Scientist: The target is the Obg domain of the GTPase Obg from Streptococcus pneumoniae, and the design is a 72-residue minibinder.

Target sequence: SMFLDTAKIKVKAGNGGDGMVAFRREKYVPNGGPWGGDGGRGGNVVFVVDEGLRTLMDFRYNRHFKADSGEKGMTKGMHGRGAEDLRVRVPQGTTVRDAETGKVLTDLIEHGQEFIVAHGGRGGRGNIRFATPKNPAPEISENGEPGQERELQLELKIL

Starting binder: LKPGAIVNREQANQLAIESLKENLKYLRESKDPKERKFAREQVELAIERFGDEGHPEIDALFAEFDEIIAAE

Structure prediction before any mutation:
Amino acid sequence: SMFLDTAKIKVKAGNGGDGMVAFRREKYVPNGGPWGGDGGRGGNVVFVVDEGLRTLMDFRYNRHFKADSGEKGMTKGMHGRGAEDLRVRVPQGTTVRDAETGKVLTDLIEHGQEFIVAHGGRGGRGNIRFATPKNPAPEISENGEPGQERELQLELKIL
Amino acid sequence: LKPGAIVNREQANQLAIESLKENLKYLRESKDPKERKFAREQVELAIERFGDEGHPEIDALFAEFDEIIAAE
């Protein structure tokens, strides 16, 4: 006979890092040209199907999955480091449902199949992106965008 | 918009539009090679990070830049 295994979990993708306001240091020139680089992207939360997993048991004990955020922009126009994705293994045959809306997001059927369940936030742009000859060192940068946060219902039929 | 602010994406695009317009003006009108070089480099940096934004006004300004460069 058929048995339905279920779990409810929270996933949080990483935020993008903020852009930086930085100024190029030049001898005898206060507030030299712009030098703030962009923030890095936040990490996604990715489900990966693993045929060796047979139940949702692990999700009774690990119910929160948070990917790393991207790093803030750096000097010399350098990007902050983007975060690695958080990869979470799920059993073959898992249905992923948004717990808030009830909508099915995907059916995870084949070993190695991947699905991004929460997208990381975009990194913010640094002040180097906004300069002009009349305002070569603007004191403005763009914030990193938040990563997605979702509550998921996982469902698996066990025969 | 206050000085020294961290801005959101919409505000950043508006500031980019203003910056692009000013840099293009320098490219068209400035007699100072240093100003033109600075402005050219700024538009090139903007293409790198705003080129995939899909913003129609930003895309139009990039097209204007291409016309200016092609005329040189």

What does the site look like?

Colleague: It is mostly loops, with a little helix and strand. The target's R122, R125 and R129 form a basic patch, its F130 to P133 meet two binder helices, and its I140 to E142 pair with a binder strand. All the structures and outcomes we discuss are computed, not measured.

Scientist: The first trial makes two replacements in the binder's first helix, Q14E and S19N. What is their predicted effect on binding?

Colleague: Positive, so both enter the working design. S19 hydrogen-bonds to the target backbone at F130 and A131; the longer asparagine keeps the F130 bond and rests against T132. Position 14 has no stable target contact either way, which suggests S19N matters more, though neither replacement is tested alone.

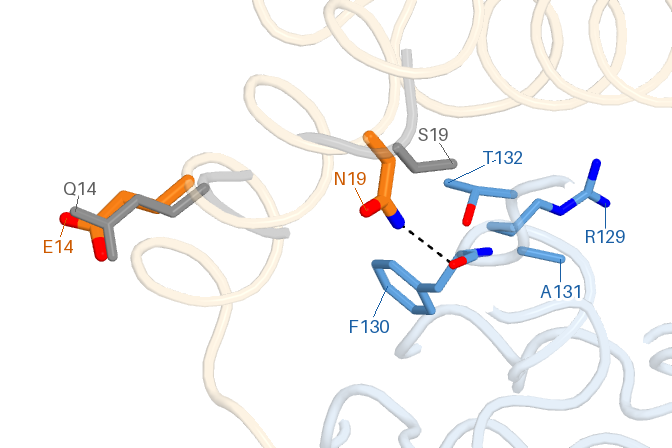
S19N and Q14E with target F130, A131 and T132, showing old side chains in gray, new ones in orange and target residues in blue. The close-ups each come from a single predicted structure, whose polar contacts are dashed; the text counts only contacts that most of the models share.

Scientist: Is I6Q, in the binder's strand, predicted to harm or help the complex?

Colleague: Neither; it is roughly neutral, and I6 stays. Glutamine lies against target N143 as isoleucine does, adding hydrogen bonds to D18 and N143. These may only repay the cost of taking polar groups out of water.

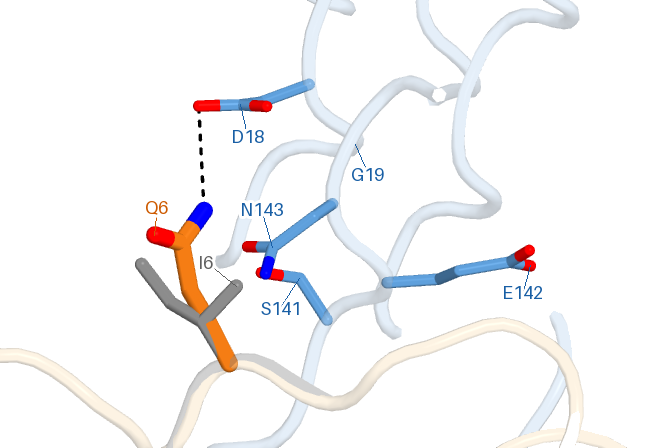
I6Q with target D18, S141 and N143.

Scientist: Would N19W hurt the binder's predicted grip?

Colleague: Yes, severely, so N19 stays. Asparagine bonds to the target's F130 backbone beside T132, whereas the tryptophan variant has no reliable bound model. This spot probably suits a small polar group and lacks room for a bulky ring.

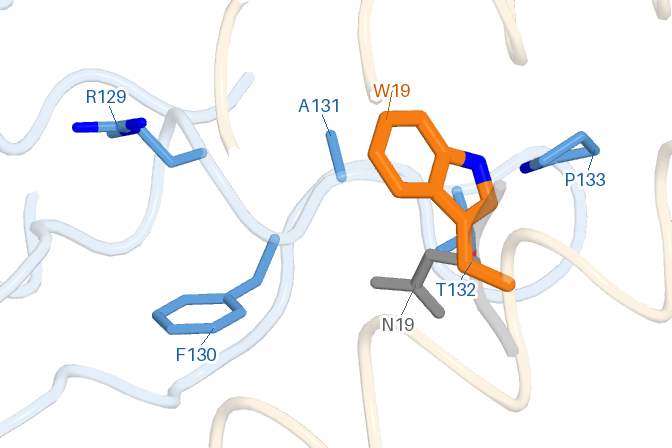
N19W with target R129 through P133.

Scientist: Relative to the working design, would N8Y with R9D be expected to raise or lower binding?

Colleague: Lower it sharply, most likely, and both are dropped. The binder's loop residue N8 only grazes target E142 and N143, but R9, in the first helix, forms a salt bridge with target E145. Aspartate could repel that glutamate, although the variant's placement is uncertain and tyrosine may share the blame.

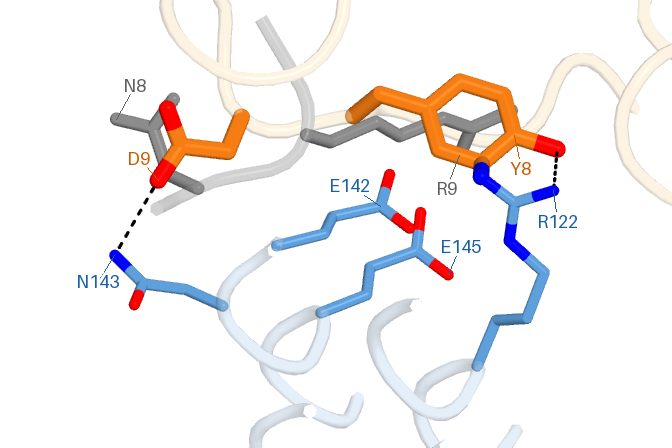
R9D and N8Y with target R122, E142, N143 and E145, the old binder laid onto the new pose.

Scientist: What effect is predicted for N8S with F38K?

Colleague: Strongly negative, with no dependable pose, so neither is kept. F38, in the binder's second helix, nestles against target A131, T132, P133 and P136. A flexible, charged lysine is plausibly a poor substitute for a ring on that largely nonpolar surface, but N8S could contribute too.

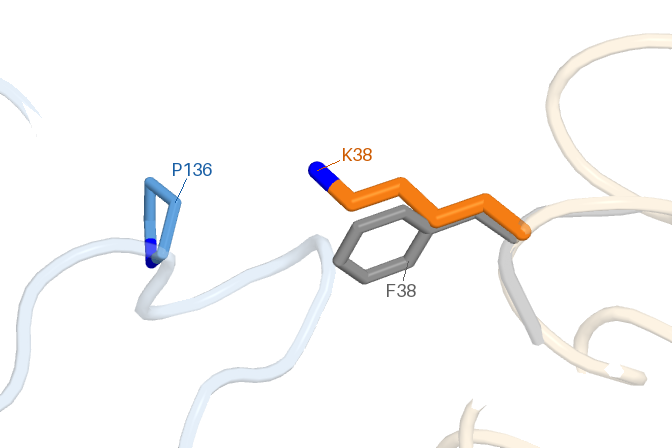
F38K with target P136, the old binder laid onto the new pose.

Scientist: Are F38I and E48Y, both in the second helix, modelled as harmful or helpful?

Colleague: Very harmful, and both are discarded. Isoleucine is nonpolar but lacks phenylalanine's broad face, and tyrosine cannot reproduce the salt bridge from binder E48 to target R129. Either loss might explain why no convincing complex emerges.

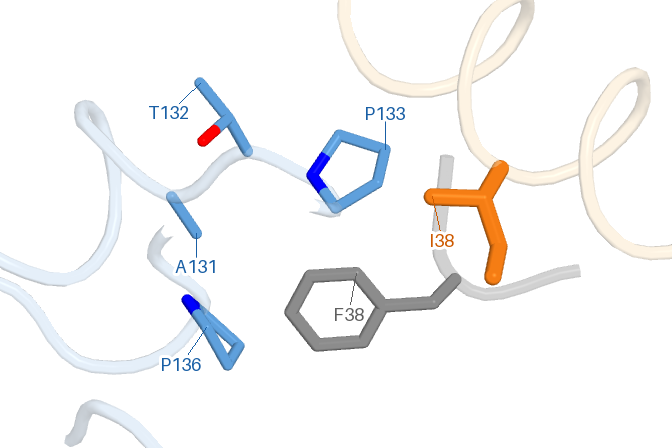
F38I with target A131, T132, P133 and P136.

Scientist: Would N23H, in the first helix, weaken the binder's hold?

Colleague: Yes, predicted binding is far weaker, so N23 remains. It hydrogen-bonds to the backbone of target A131 and sits against T132. The histidine variant cannot be placed reliably; presumably its ring cannot match the amide's bonding geometry in that space.

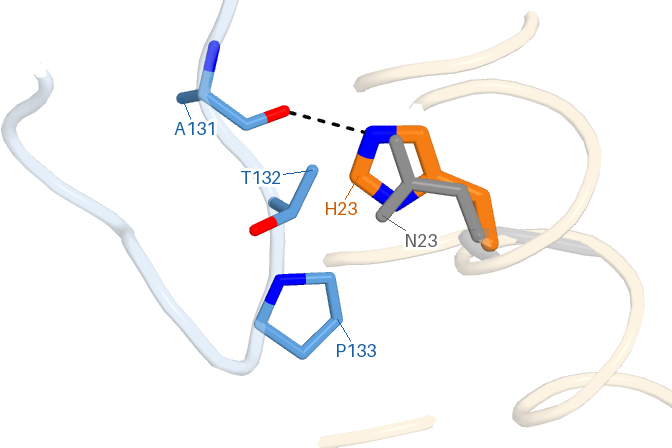
N23H with target A131, T132 and P133.

Scientist: Should we expect G51A, in the loop after the second helix, to raise or lower binding?

Colleague: Raise it, most likely, and it joins the working design. Neither residue steadily touches the target. Elsewhere, binder N13 gains a hydrogen bond to target R125, while binder R49 gains one to the target's G123 backbone and loses one to H79. Alanine restricts backbone freedom and may steady the loop, but the contacts offer no direct explanation.

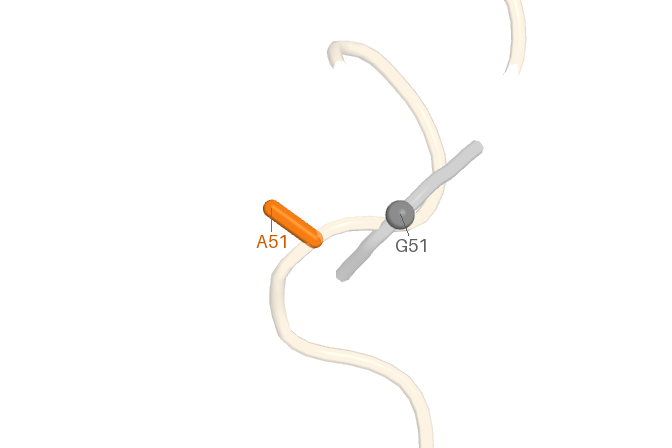
G51A, with no target residue close enough to be drawn.

Scientist: What is the computed effect of N13L in the first helix with E53D in that loop?

Colleague: Negative. Leucine gives up the hydrogen bond to target R125 and only brushes it. Aspartate keeps the salt bridge to target R122 and adds one to R125. The lost hydrogen bond may outweigh that gain, though other contacts shift too. Neither replacement is kept.

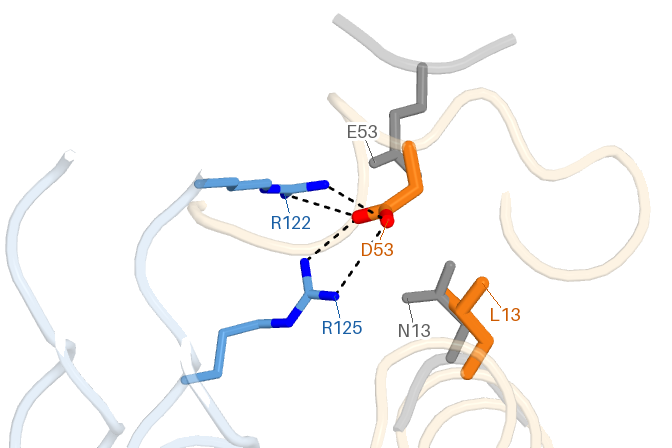
E53D and N13L with target R122 and R125.

Scientist: Do A5K in the strand and L45F in the second helix harm or help?

Colleague: They are predicted to do great harm, and both are dropped. Binder A5 pairs backbone to backbone with target E139 and S141, and the backbone of binder L45 bonds to target R129. Larger side chains might crowd these close approaches, but without a trustworthy pose the cause stays open.

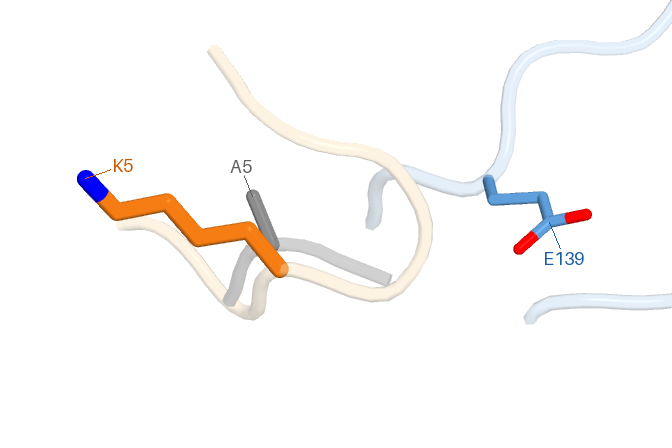
A5K with target E139.

Scientist: Would R9K with R49L hurt the binder's grip?

Colleague: Yes, the prediction is much weaker binding with no clear placement, so both arginines stay. R49, in the second helix, forms salt bridges with target D38 and E142 and lies against R122, R125 and R129. Leucine cannot make those bridges, while lysine at binder position 9 keeps the charge but changes the reach toward target E145. Either could be responsible.

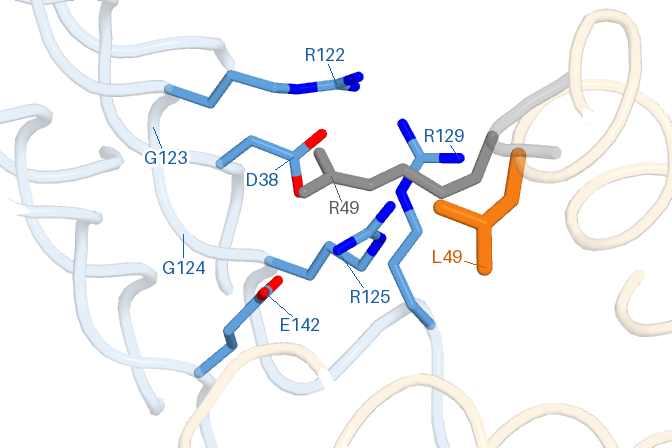
R49L with target D38, R122, R125, R129 and E142.

Scientist: Would V7Y with R9E be expected to raise or lower binding?

Colleague: Lower it greatly, most likely, and neither carries forward. V7, in the binder's strand, fits against target I140 and E142 while its backbone bonds to S141 and N143. Tyrosine might disrupt that pairing, and glutamate might repel target E145, but there is no reliable structure to check.

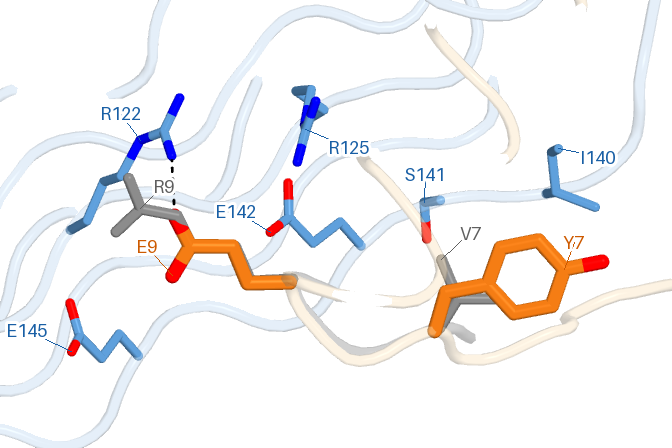
V7Y and R9E with target R122, I140, E142 and E145.

Scientist: What does R49Y do to predicted binding?

Colleague: It improves it, and tyrosine enters the working design. The salt bridges to target D38 and E142 go, but so does a positive charge close to target R122 and R125. The ring lies against R125 and R129. An aromatic face suits arginine's flat charged group, so that contact and reduced repulsion plausibly outweigh the lost bridges.

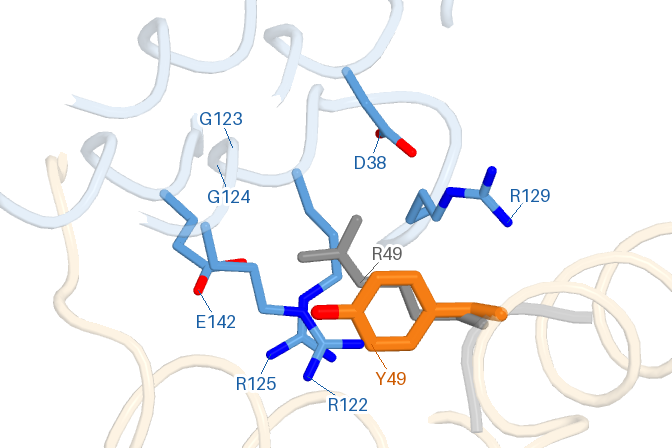
R49Y with target D38, R122, R125, R129 and E142.

Scientist: Is N13L alone harmful or helpful at this point?

Colleague: Very harmful in the prediction, leaving no credible pose, so N13 stays. Leucine's side chain cannot hydrogen-bond to target R125. With the replacement now isolated, that polar contact looks important.

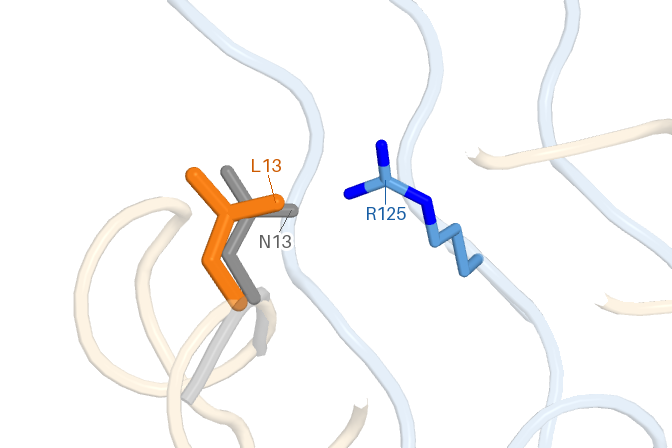
N13L with target R125.

Scientist: And would E53D alone loosen the grip?

Colleague: No, binding is expected to hold steady, and E53 is retained. Both acids form a salt bridge with target R122, so the shorter reach seems tolerable. This also points to leucine as the likelier problem in the earlier pair, although the working design has since changed.

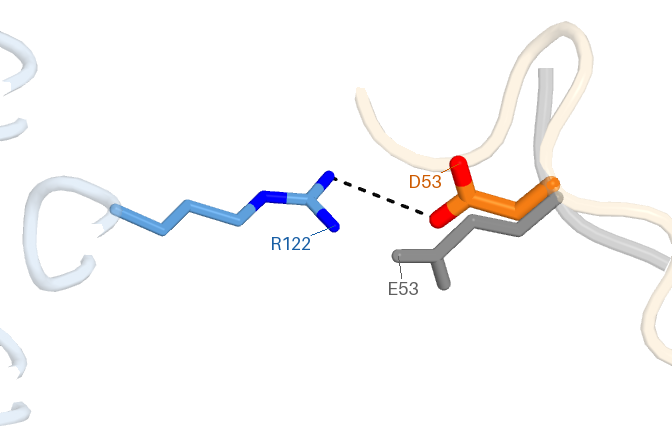
E53D with target R122.

Scientist: Would Y26V in the first helix with E35V in the second raise or lower predicted binding?

Colleague: Neither; it likely stays unchanged, and they are not adopted. Both binder positions touch target P133 before and after, suggesting that a small nonpolar side chain is enough to meet this proline.

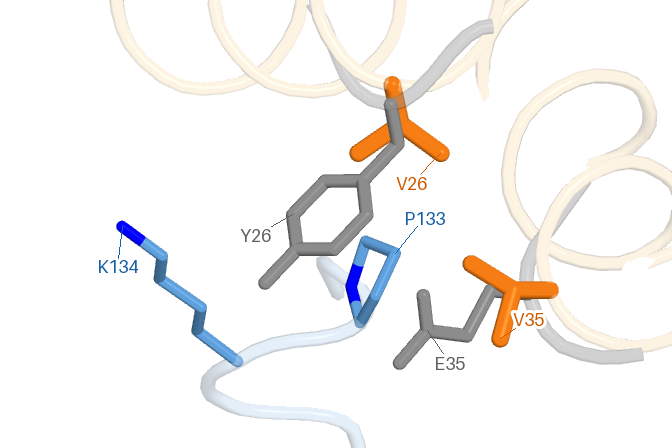
Y26V and E35V with target P133 and K134.

Scientist: What is the predicted effect of I6H with E48K?

Colleague: Slightly negative, so neither is kept. Histidine adds a hydrogen bond to target S141, which isoleucine only skims. Lysine loses the salt bridge to target R129 and finds no steady partner. The binder's G4 also loses a backbone bond to target E139, so the small decline cannot be pinned on the charge reversal alone.

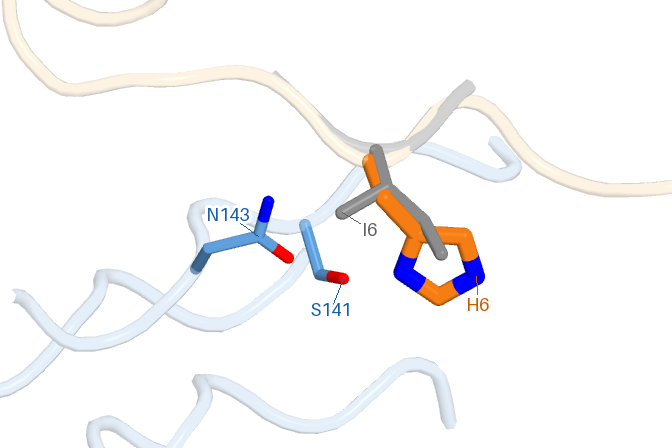
I6H with target S141 and N143.

Scientist: Which design comes out best overall?

Colleague: The one carrying Q14E, S19N, R49Y and G51A. Its predicted binding is far better than the starting binder's, with moderate confidence in the modelled interface.

Final binder: LKPGAIVNREQANELAIENLKENLKYLRESKDPKERKFAREQVELAIEYFADEGHPEIDALFAEFDEIIAAE

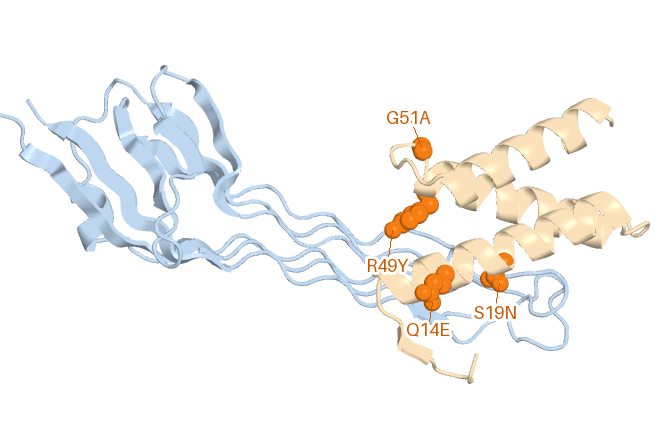
The whole final complex, with the target in pale blue, the binder in pale orange and side chains that differ from the start as orange spheres.

Scientist: So what does this target want from a binder?

Colleague: The predictions favor compact amides at binder positions 13, 19 and 23, bonding to target R125 and the backbone of F130 and A131. They disfavor leucine at 13, tryptophan at 19 and histidine at 23. At the target's arginine patch, they prefer tyrosine to arginine at binder position 49, with alanine at 51 and either acid at 53. Binder positions 6, 26 and 35 appear more forgiving.

Less certainly, since the evidence comes from paired replacements, they favor keeping the binder's small A5 and V7 in the paired strand, aromatic F38 against the target's prolines, and L45 beside target R129. They also favor the binder's R9 facing target E145 and its E48 facing target R129, so added bulk at 5, 7 or 45 and reversed charges at 9 or 48 look best avoided.